The target was a Nocardia toxin of the RelE/ParE family, part of a type II toxin-antitoxin system, or possibly one domain of it.

Target sequence: MRDTTAAKLVQFVGRPLDELRDFPAEAKDEAGHHIYLAQLGDTPPGSKAMPDIGRGVREIRIAENDGWFRVLYIAELKGRVWVLHCFQKKSNQIPKTAKDMGIKRYKLAVDEAKEL

The site spanned the N-terminal loop, the strand from V10 to F12, and helical surface including L17, R21, I35 and Y36. The binder was a nanobody, numbered sequentially along its chain.

Starting binder: QVKLEESGGGSVQTGGSLRLTCAASGRISGVDAIGWFRQAPGKEREFVSGILTRGPLAGYADSVKGRFTISRDNAKNTVDLQMNSLKPEDTAIYYCAAARLPVVSNNAELYDYWGQGTQVTVSS

The two are predicted to dock like this:
């Protein structure tokens, strides 16, 4: 662990805070840990770049129980981490609805960031 | 229930220092983050600093970065905010807040429990 204590703040765009709260406890704790790494400027292990959603967007990937949990976020925008969407999937492919939500909230985050 | 009690507020001259303490009691095992917010008269409540109850992650509002330091003592269940180089703009009621998610965020709705607040007054 680095000895730096300063970290990027995290903002939730739209409803992903409620979505994260709905994760099972183990997945929620693991998601928090990955978001913690992103707040330090690190790349969470096993995360995937998602350029189709937006510049700097990544997908935190969590396997828990018999499901796959995902957190879409912007790694850096105006000195912050922006959480866009938290969801569960049952297959290898990202659902079209989750990708569309990510794109929609990416645009919202960019607009909100203009006010910083 | 989680109860939060702030202490250490008071009056100080510009350039001075104060140390705020947030003491947590009750069912604290589910508390993953502690934050400090402040509210000046006629303004909205704003984020100051936050810390996870586990690990060294801390975050700061730009207006206090470099001047304020947040720390925790898990044995005492306290979180301290050391405020140095205080300015009149820091005058506000300071609130401690607790969240059940392990993230440091400036979003007040993340925080489920709130203290009563402690007044900090910085004179010119």
């Amino acid at each position: 662990m680095r000895d730096t204590t300063a970290a990027k703040l995290v903002q939730f765009v739209g409803r992903p805070l409620d979505e994260l709260r709905d994760f099972p406890a183990e997945a929620k704790d693991e998601a928090g840990h990955h978001i913690y790494l992103a707040q330090l400027g690190d790349t969470p292990p096993g995360s995937k770049a998602m350029p189709d959603i937006g510049r700097g967007v990544r997908e935190i990937r969590i396997a828990e129980n018999d499901g796959w949990f995902r957190v879409l976020y912007i790694a850096e925008l105006k000195g912050r981490v922006w959480v866009l969407h938290c969801f569960q999937k049952k297959s290898n492919q990202i659902p079209k609805t989750a990708k569309d939500m990510g794109i929609k909230r990416y645009k919202l985050a960019v607009d909100e960031a203009k006010e910083l | 229930q989680v109860k939060l009690e702030e202490s250490g507020g008071g009056s100080v001259q510009t350039g001075g220092s104060l140390r705020l303490t947030c003491a947590a009691s009750g069912r604290i095992s589910g508390v993953d983050a502690i934050g400090w917010f402040r509210q000046a008269p006629g303004k909205e409540r704003e984020f100051v600093s936050g810390i996870l109850t586990r690990g060294p992650l801390a975050g700061y509002a730009d207006s206090v970065k470099g001047r304020f330091t947040i720390s925790r003592d898990n044995a005492k269940n306290t979180v301290d905010l050391q405020m140095n180089s205080l300015k009149p703009e820091d005058t506000a009621i300071y609130y401690c807040a607790a969240a059940r998610l392990p993230v440091v965020s400036n979003n007040a709705e993340l925080y489920d429990y709130w203290g009563q607040g402690t007044q900090v007054t910085v004179s010119s």

Every structure was modeled, and every binding outcome was predicted from the modeled interface rather than measured. Each round made swaps in the template, the best binder so far.

Round 1 tried G59R/V103M. Binder G59, in CDR2, grazed target A7 and L9, while V103, in CDR3, rested on target V10 and I35. The pair was expected to lower affinity. No reliable pose emerged, leaving the cause unclear.

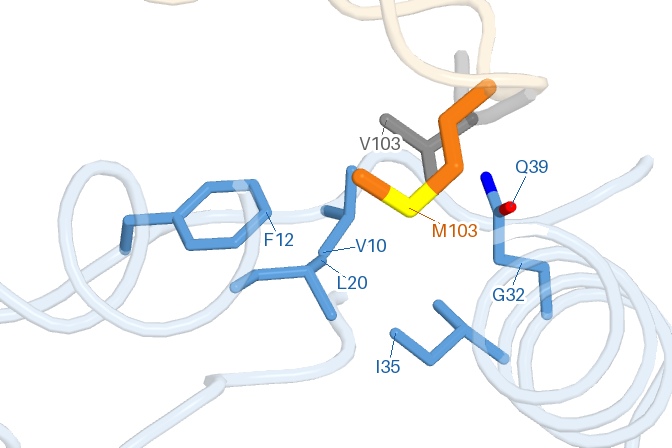
V103M near target V10 and I35, with the old side chain gray, the new orange and target residues blue. Each close-up shows one of several predicted models, with close polar atoms joined by dashes; the text counts only contacts that most of the models share.

Round 2 tried L52F/L101V, where CDR2's L52 touched target Y36 and CDR3's L101 touched target L20 and K28. According to the model, binding was essentially unaffected, so the template stayed. F52 kept Y36, and V101 met target L17 instead, suggesting some latitude at both positions.

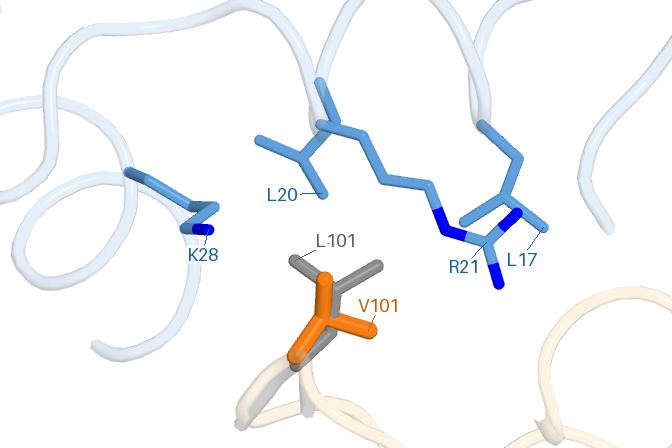
L101V near target L17, L20 and K28.

Round 3 tried N106G/L110F in CDR3. N106 lay against target L9; L110 touched target L17 and hydrogen-bonded through its backbone to R21. Relative to the template, predicted binding improved, and both swaps were kept. G106 formed a backbone hydrogen bond with target V10, while F110 and binder N107 reached target F12. Closer strand pairing, aromatic packing or both may have helped.

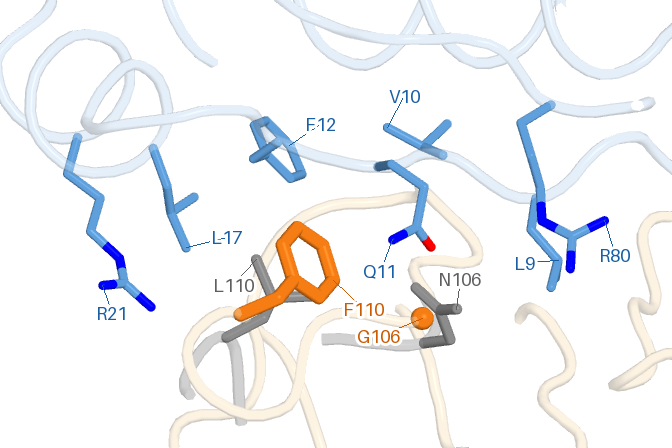
N106G/L110F near target V10, F12 and L17.

Round 4 tried P56T/S105D. Binder P56 paired backbones with target T5, and S105 hydrogen-bonded to target V10's backbone. The computed result was far weaker binding. No dependable pose was found; losing proline's rigidity or burying a charge might have been costly.

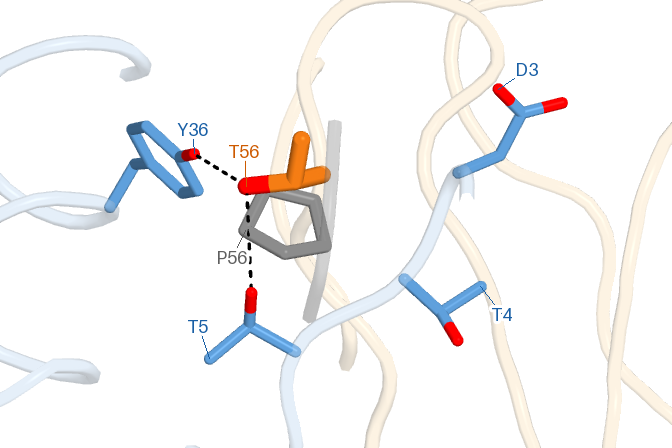
P56T near target T5 and Y36.

Round 5 tried L57R in CDR2, where leucine nestled among target A7, Y36, Q39 and L40. Its predicted affinity trailed the template's by a wide margin. The pose was uncertain, but a long, charged side chain probably suited this largely nonpolar spot poorly.

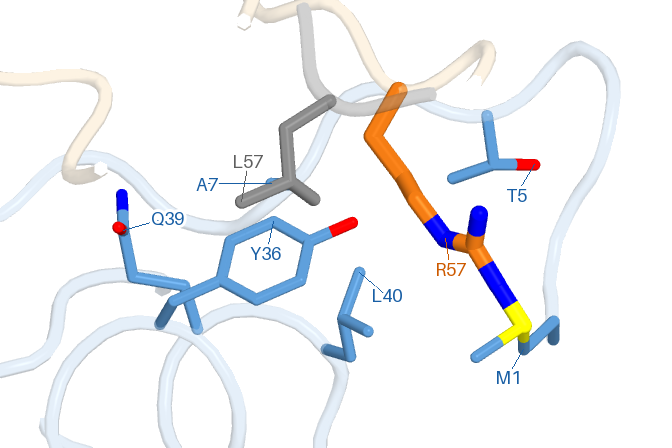
L57R near target A7, Y36, Q39 and L40.

Round 6 tried A58Q/N107L. Binder A58 touched target T4 and paired backbones with T5 and A7; N107 lay on target F12 and hydrogen-bonded to its backbone. Modeled binding was reduced. Q58 bonded to T4 and L107 still touched F12, but the earlier hydrogen bonds vanished, as did G106's to target V10, plausibly explaining the decline.

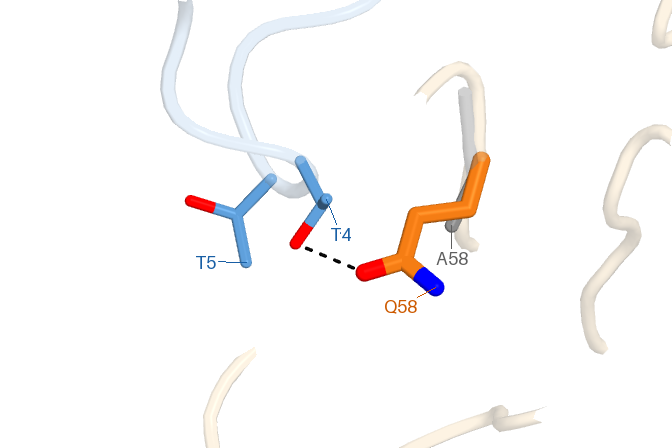
A58Q near target T4 and T5.

Round 7 tried L57G/V103I, changing the leucine beside target A7, Y36, Q39 and L40 and the valine on target V10 and I35. The pair was expected to raise affinity greatly, and became the template. G57 only skimmed the target, while I103 kept valine's partners. Relieved crowding or fuller hydrophobic packing might have contributed, though the contacts did not show which.

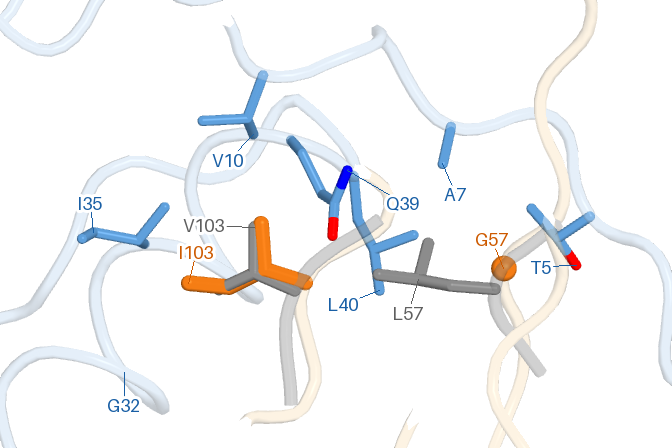
L57G/V103I near target A7, V10, I35 and L40.

Round 8 tried A58S/S105A, at the binder residues bonded to the backbone of target T5 and A7, and of V10, respectively. The model left binding about the same, and neither swap was kept. S58 preserved the pairing, while A105 traded its hydrogen bond for contact with target F12. Small size seemed sufficient at both positions.

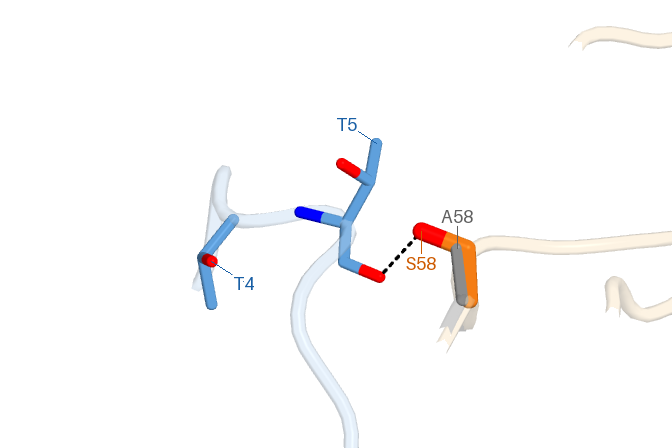
A58S near target T4 and T5.

Round 9 tried E109Y/D112Y in CDR3. Both acids engaged target R21, E109 through its backbone and D112 through a salt bridge. Against the template, predicted binding deteriorated. Y109 added target L17 and D18, but Y112 found no stable partner, and binder L101 and P102 lost contacts. The new packing apparently could not repay these losses, including the salt bridge.

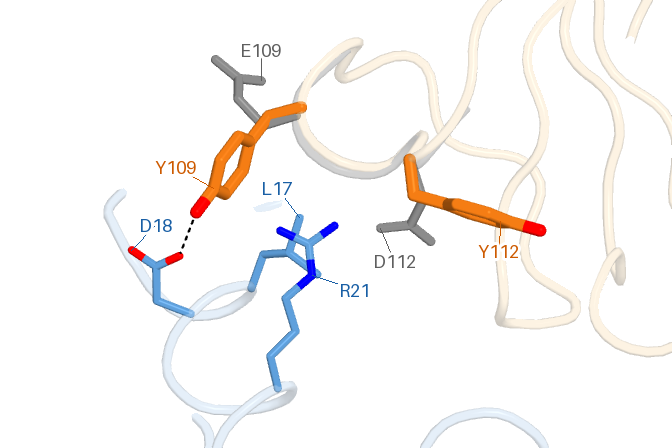
E109Y/D112Y near target L17, D18 and R21.

Round 10 tried G59D/L101Q, where binder G59 brushed target A7 and L9, and L101 touched target K28. Computed binding was much weaker. The nanobody adopted a different pose, with D59 against target A6 and A7 and Q101 against L17 and R21. The original arrangement perhaps could not accommodate these polar groups.

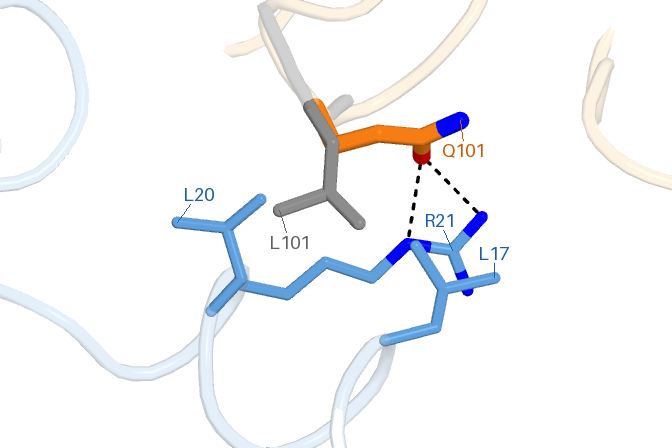
L101Q near target L17, L20 and R21, with the old binder laid onto the new pose.

Round 11 tried L52Y/I103W, replacing the leucine on target Y36 and the isoleucine on target V10 and I35. Predicted affinity fell far below the template's. Y52 kept Y36, and W103 additionally reached target F12, L20 and G32, but binder G106 and N107 lost their hydrogen bonds to the target strand. The bulky indole may have wedged CDR3 away.

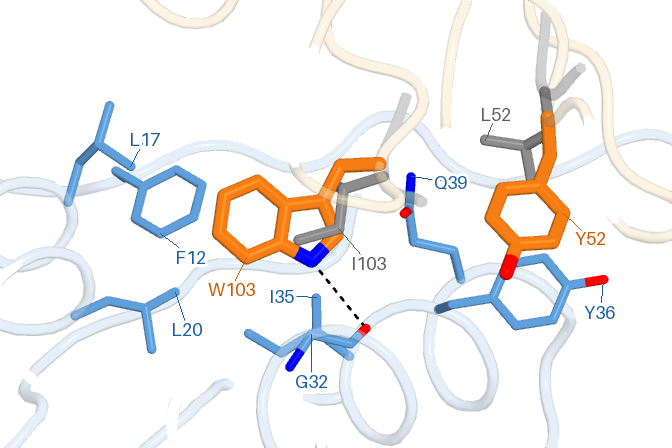
L52Y/I103W near target F12, I35 and Y36.

Round 12 tried G55S/S105F. CDR2's G55 lightly touched target Y36, and S105 bonded to target V10's backbone. Binding in the model was sharply reduced. No trustworthy pose remained, though crowding by phenylalanine or the loss of glycine's flexibility was conceivable.

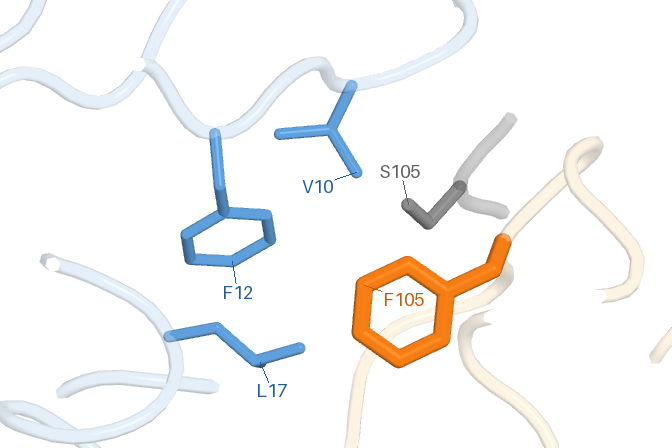
S105F near target V10, F12 and L17.

Round 13 tried P56V/F110W. Binder P56 skirted target T5, Y36 and L40, while F110 sat on target F12 and L17. These swaps were expected to lower affinity. V56 settled on T5 and W110 added target L20, while binder A58 lost target T4. The contacts offered no clear explanation.

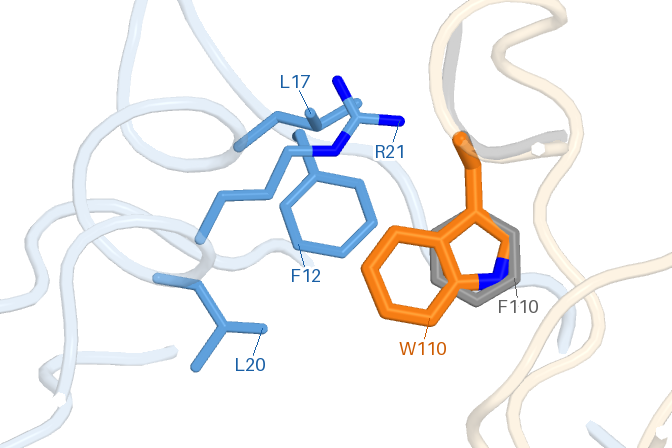
F110W near target F12, L17 and L20.

Round 14 tried G106V, at the glycine paired with target V10's backbone. According to the model, binding increased, and the swap entered the template. V106 kept that bond and added packing against target L9 and Q11. Valine favors extended strands, so it probably steadied the pairing while covering more surface.

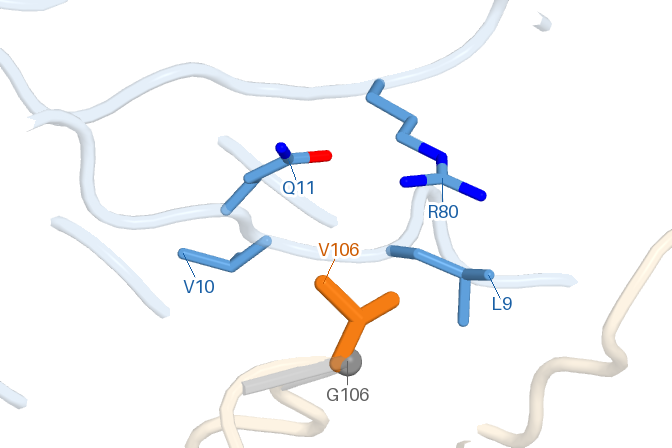
G106V near target L9, V10 and Q11.

Round 15 tried N107Y, where asparagine touched target F12 and bonded to its backbone. Compared with the template, predicted binding worsened. Y107 retained both interactions, so the contacts did not account for the drop.

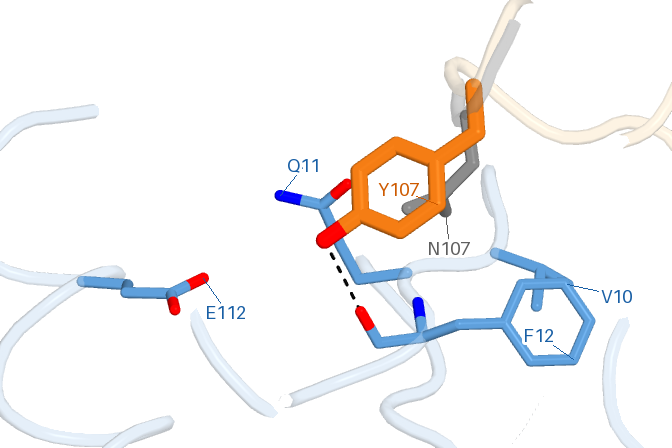
N107Y near target Q11 and F12.

Round 16 tried G57S, at a glycine in slight contact with target T5, A7 and L40. Computed binding was essentially unaltered, and glycine stayed. S57 touched the same residues just as lightly, suggesting room for a small side chain.

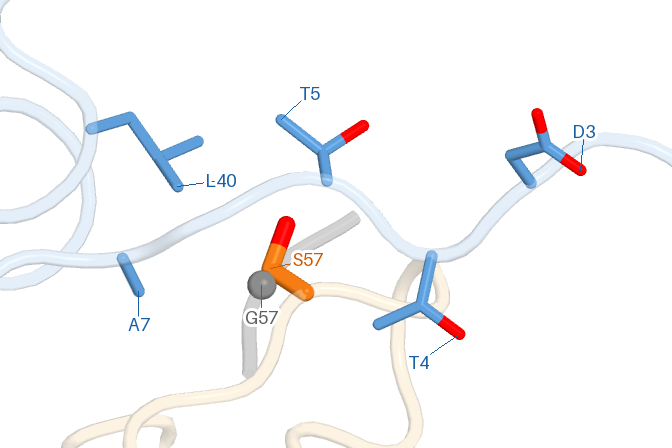
G57S near target T5, A7 and L40.

Round 17 tried A58F/I103S. Binder A58 paired backbones with target T5 and A7, and I103 pressed against target V10 and I35. Predicted affinity lagged far behind the template's. F58 lay on target T5 and A6 but lost the T5 bond, while S103 exchanged its hydrophobic contacts for a hydrogen bond to target Q39. Either loss could have mattered.

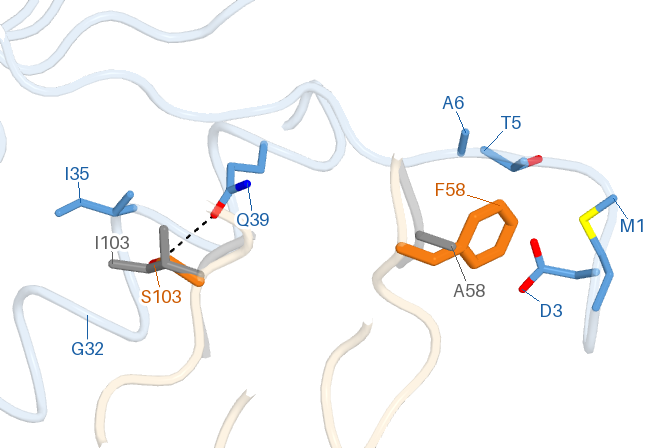
A58F/I103S near target T5, A6, I35 and Q39.

Round 18 tried L52A/I103V, shortening the side chains on target Y36 and on target V10 and I35. Modeled binding was about unchanged, so the template stood. A52 hardly reached Y36, while V103 kept both partners and added target G32. Valine's apparent adequacy hinted that L57G drove the round 7 gain, though that swap was never tested alone.

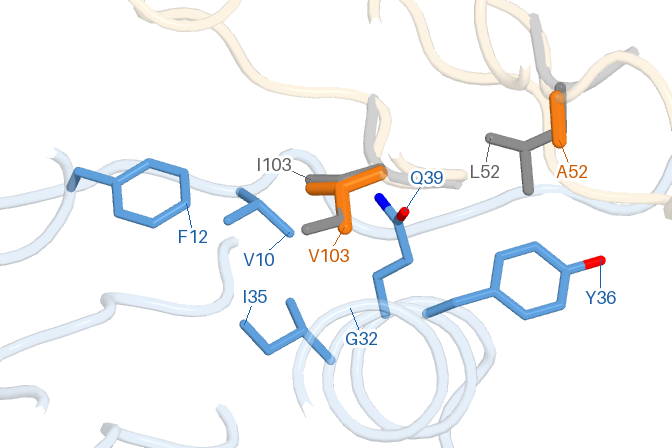
L52A/I103V near target V10, I35 and Y36.

The best design carried L57G/V103I/N106V/L110F. It had a confidently modeled interface and was predicted to bind far better than the starting nanobody.

Final binder: QVKLEESGGGSVQTGGSLRLTCAASGRISGVDAIGWFRQAPGKEREFVSGILTRGPGAGYADSVKGRFTISRDNAKNTVDLQMNSLKPEDTAIYYCAAARLPIVSVNAEFYDYWGQGTQVTVSS

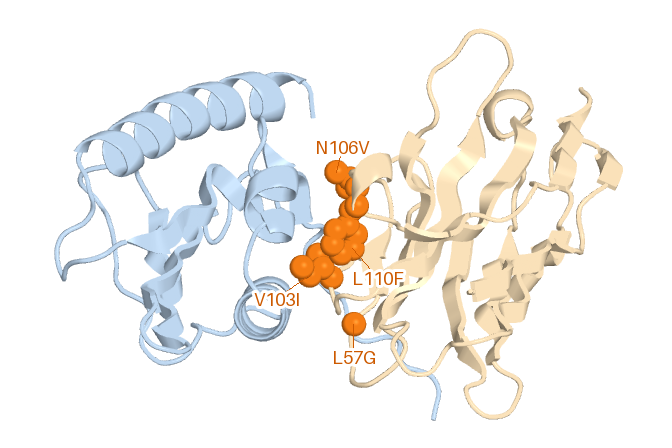
The final complex, with the target pale blue, the binder pale orange and side chains differing from the start as orange spheres.

The predictions favored a binder that followed the target's exposed backbone, with binder 58 bonding to target T5 and A7, and binder 104 to 107 to target V10 and F12. The preferred side chains were valine at 106 over target L9 and Q11, isoleucine or valine at 103 against target V10 and I35, and phenylalanine at 110 on target F12 and L17. The best design also kept asparagine at 107 and the salt bridge from binder D112 to target R21. Small residues suited binder 57, 58 and 105, while 52 tolerated several sizes.

The clearest swaps to avoid were arginine at 57 and tyrosine at 107, each tested alone. Paired swaps also cautioned against bulk at 58 or 105, charge at 59 or 105, replacing P56, and long, bulky or polar residues at 103. Extra contacts brought no predicted gain when they came at the expense of hydrogen bonds to the target's backbone.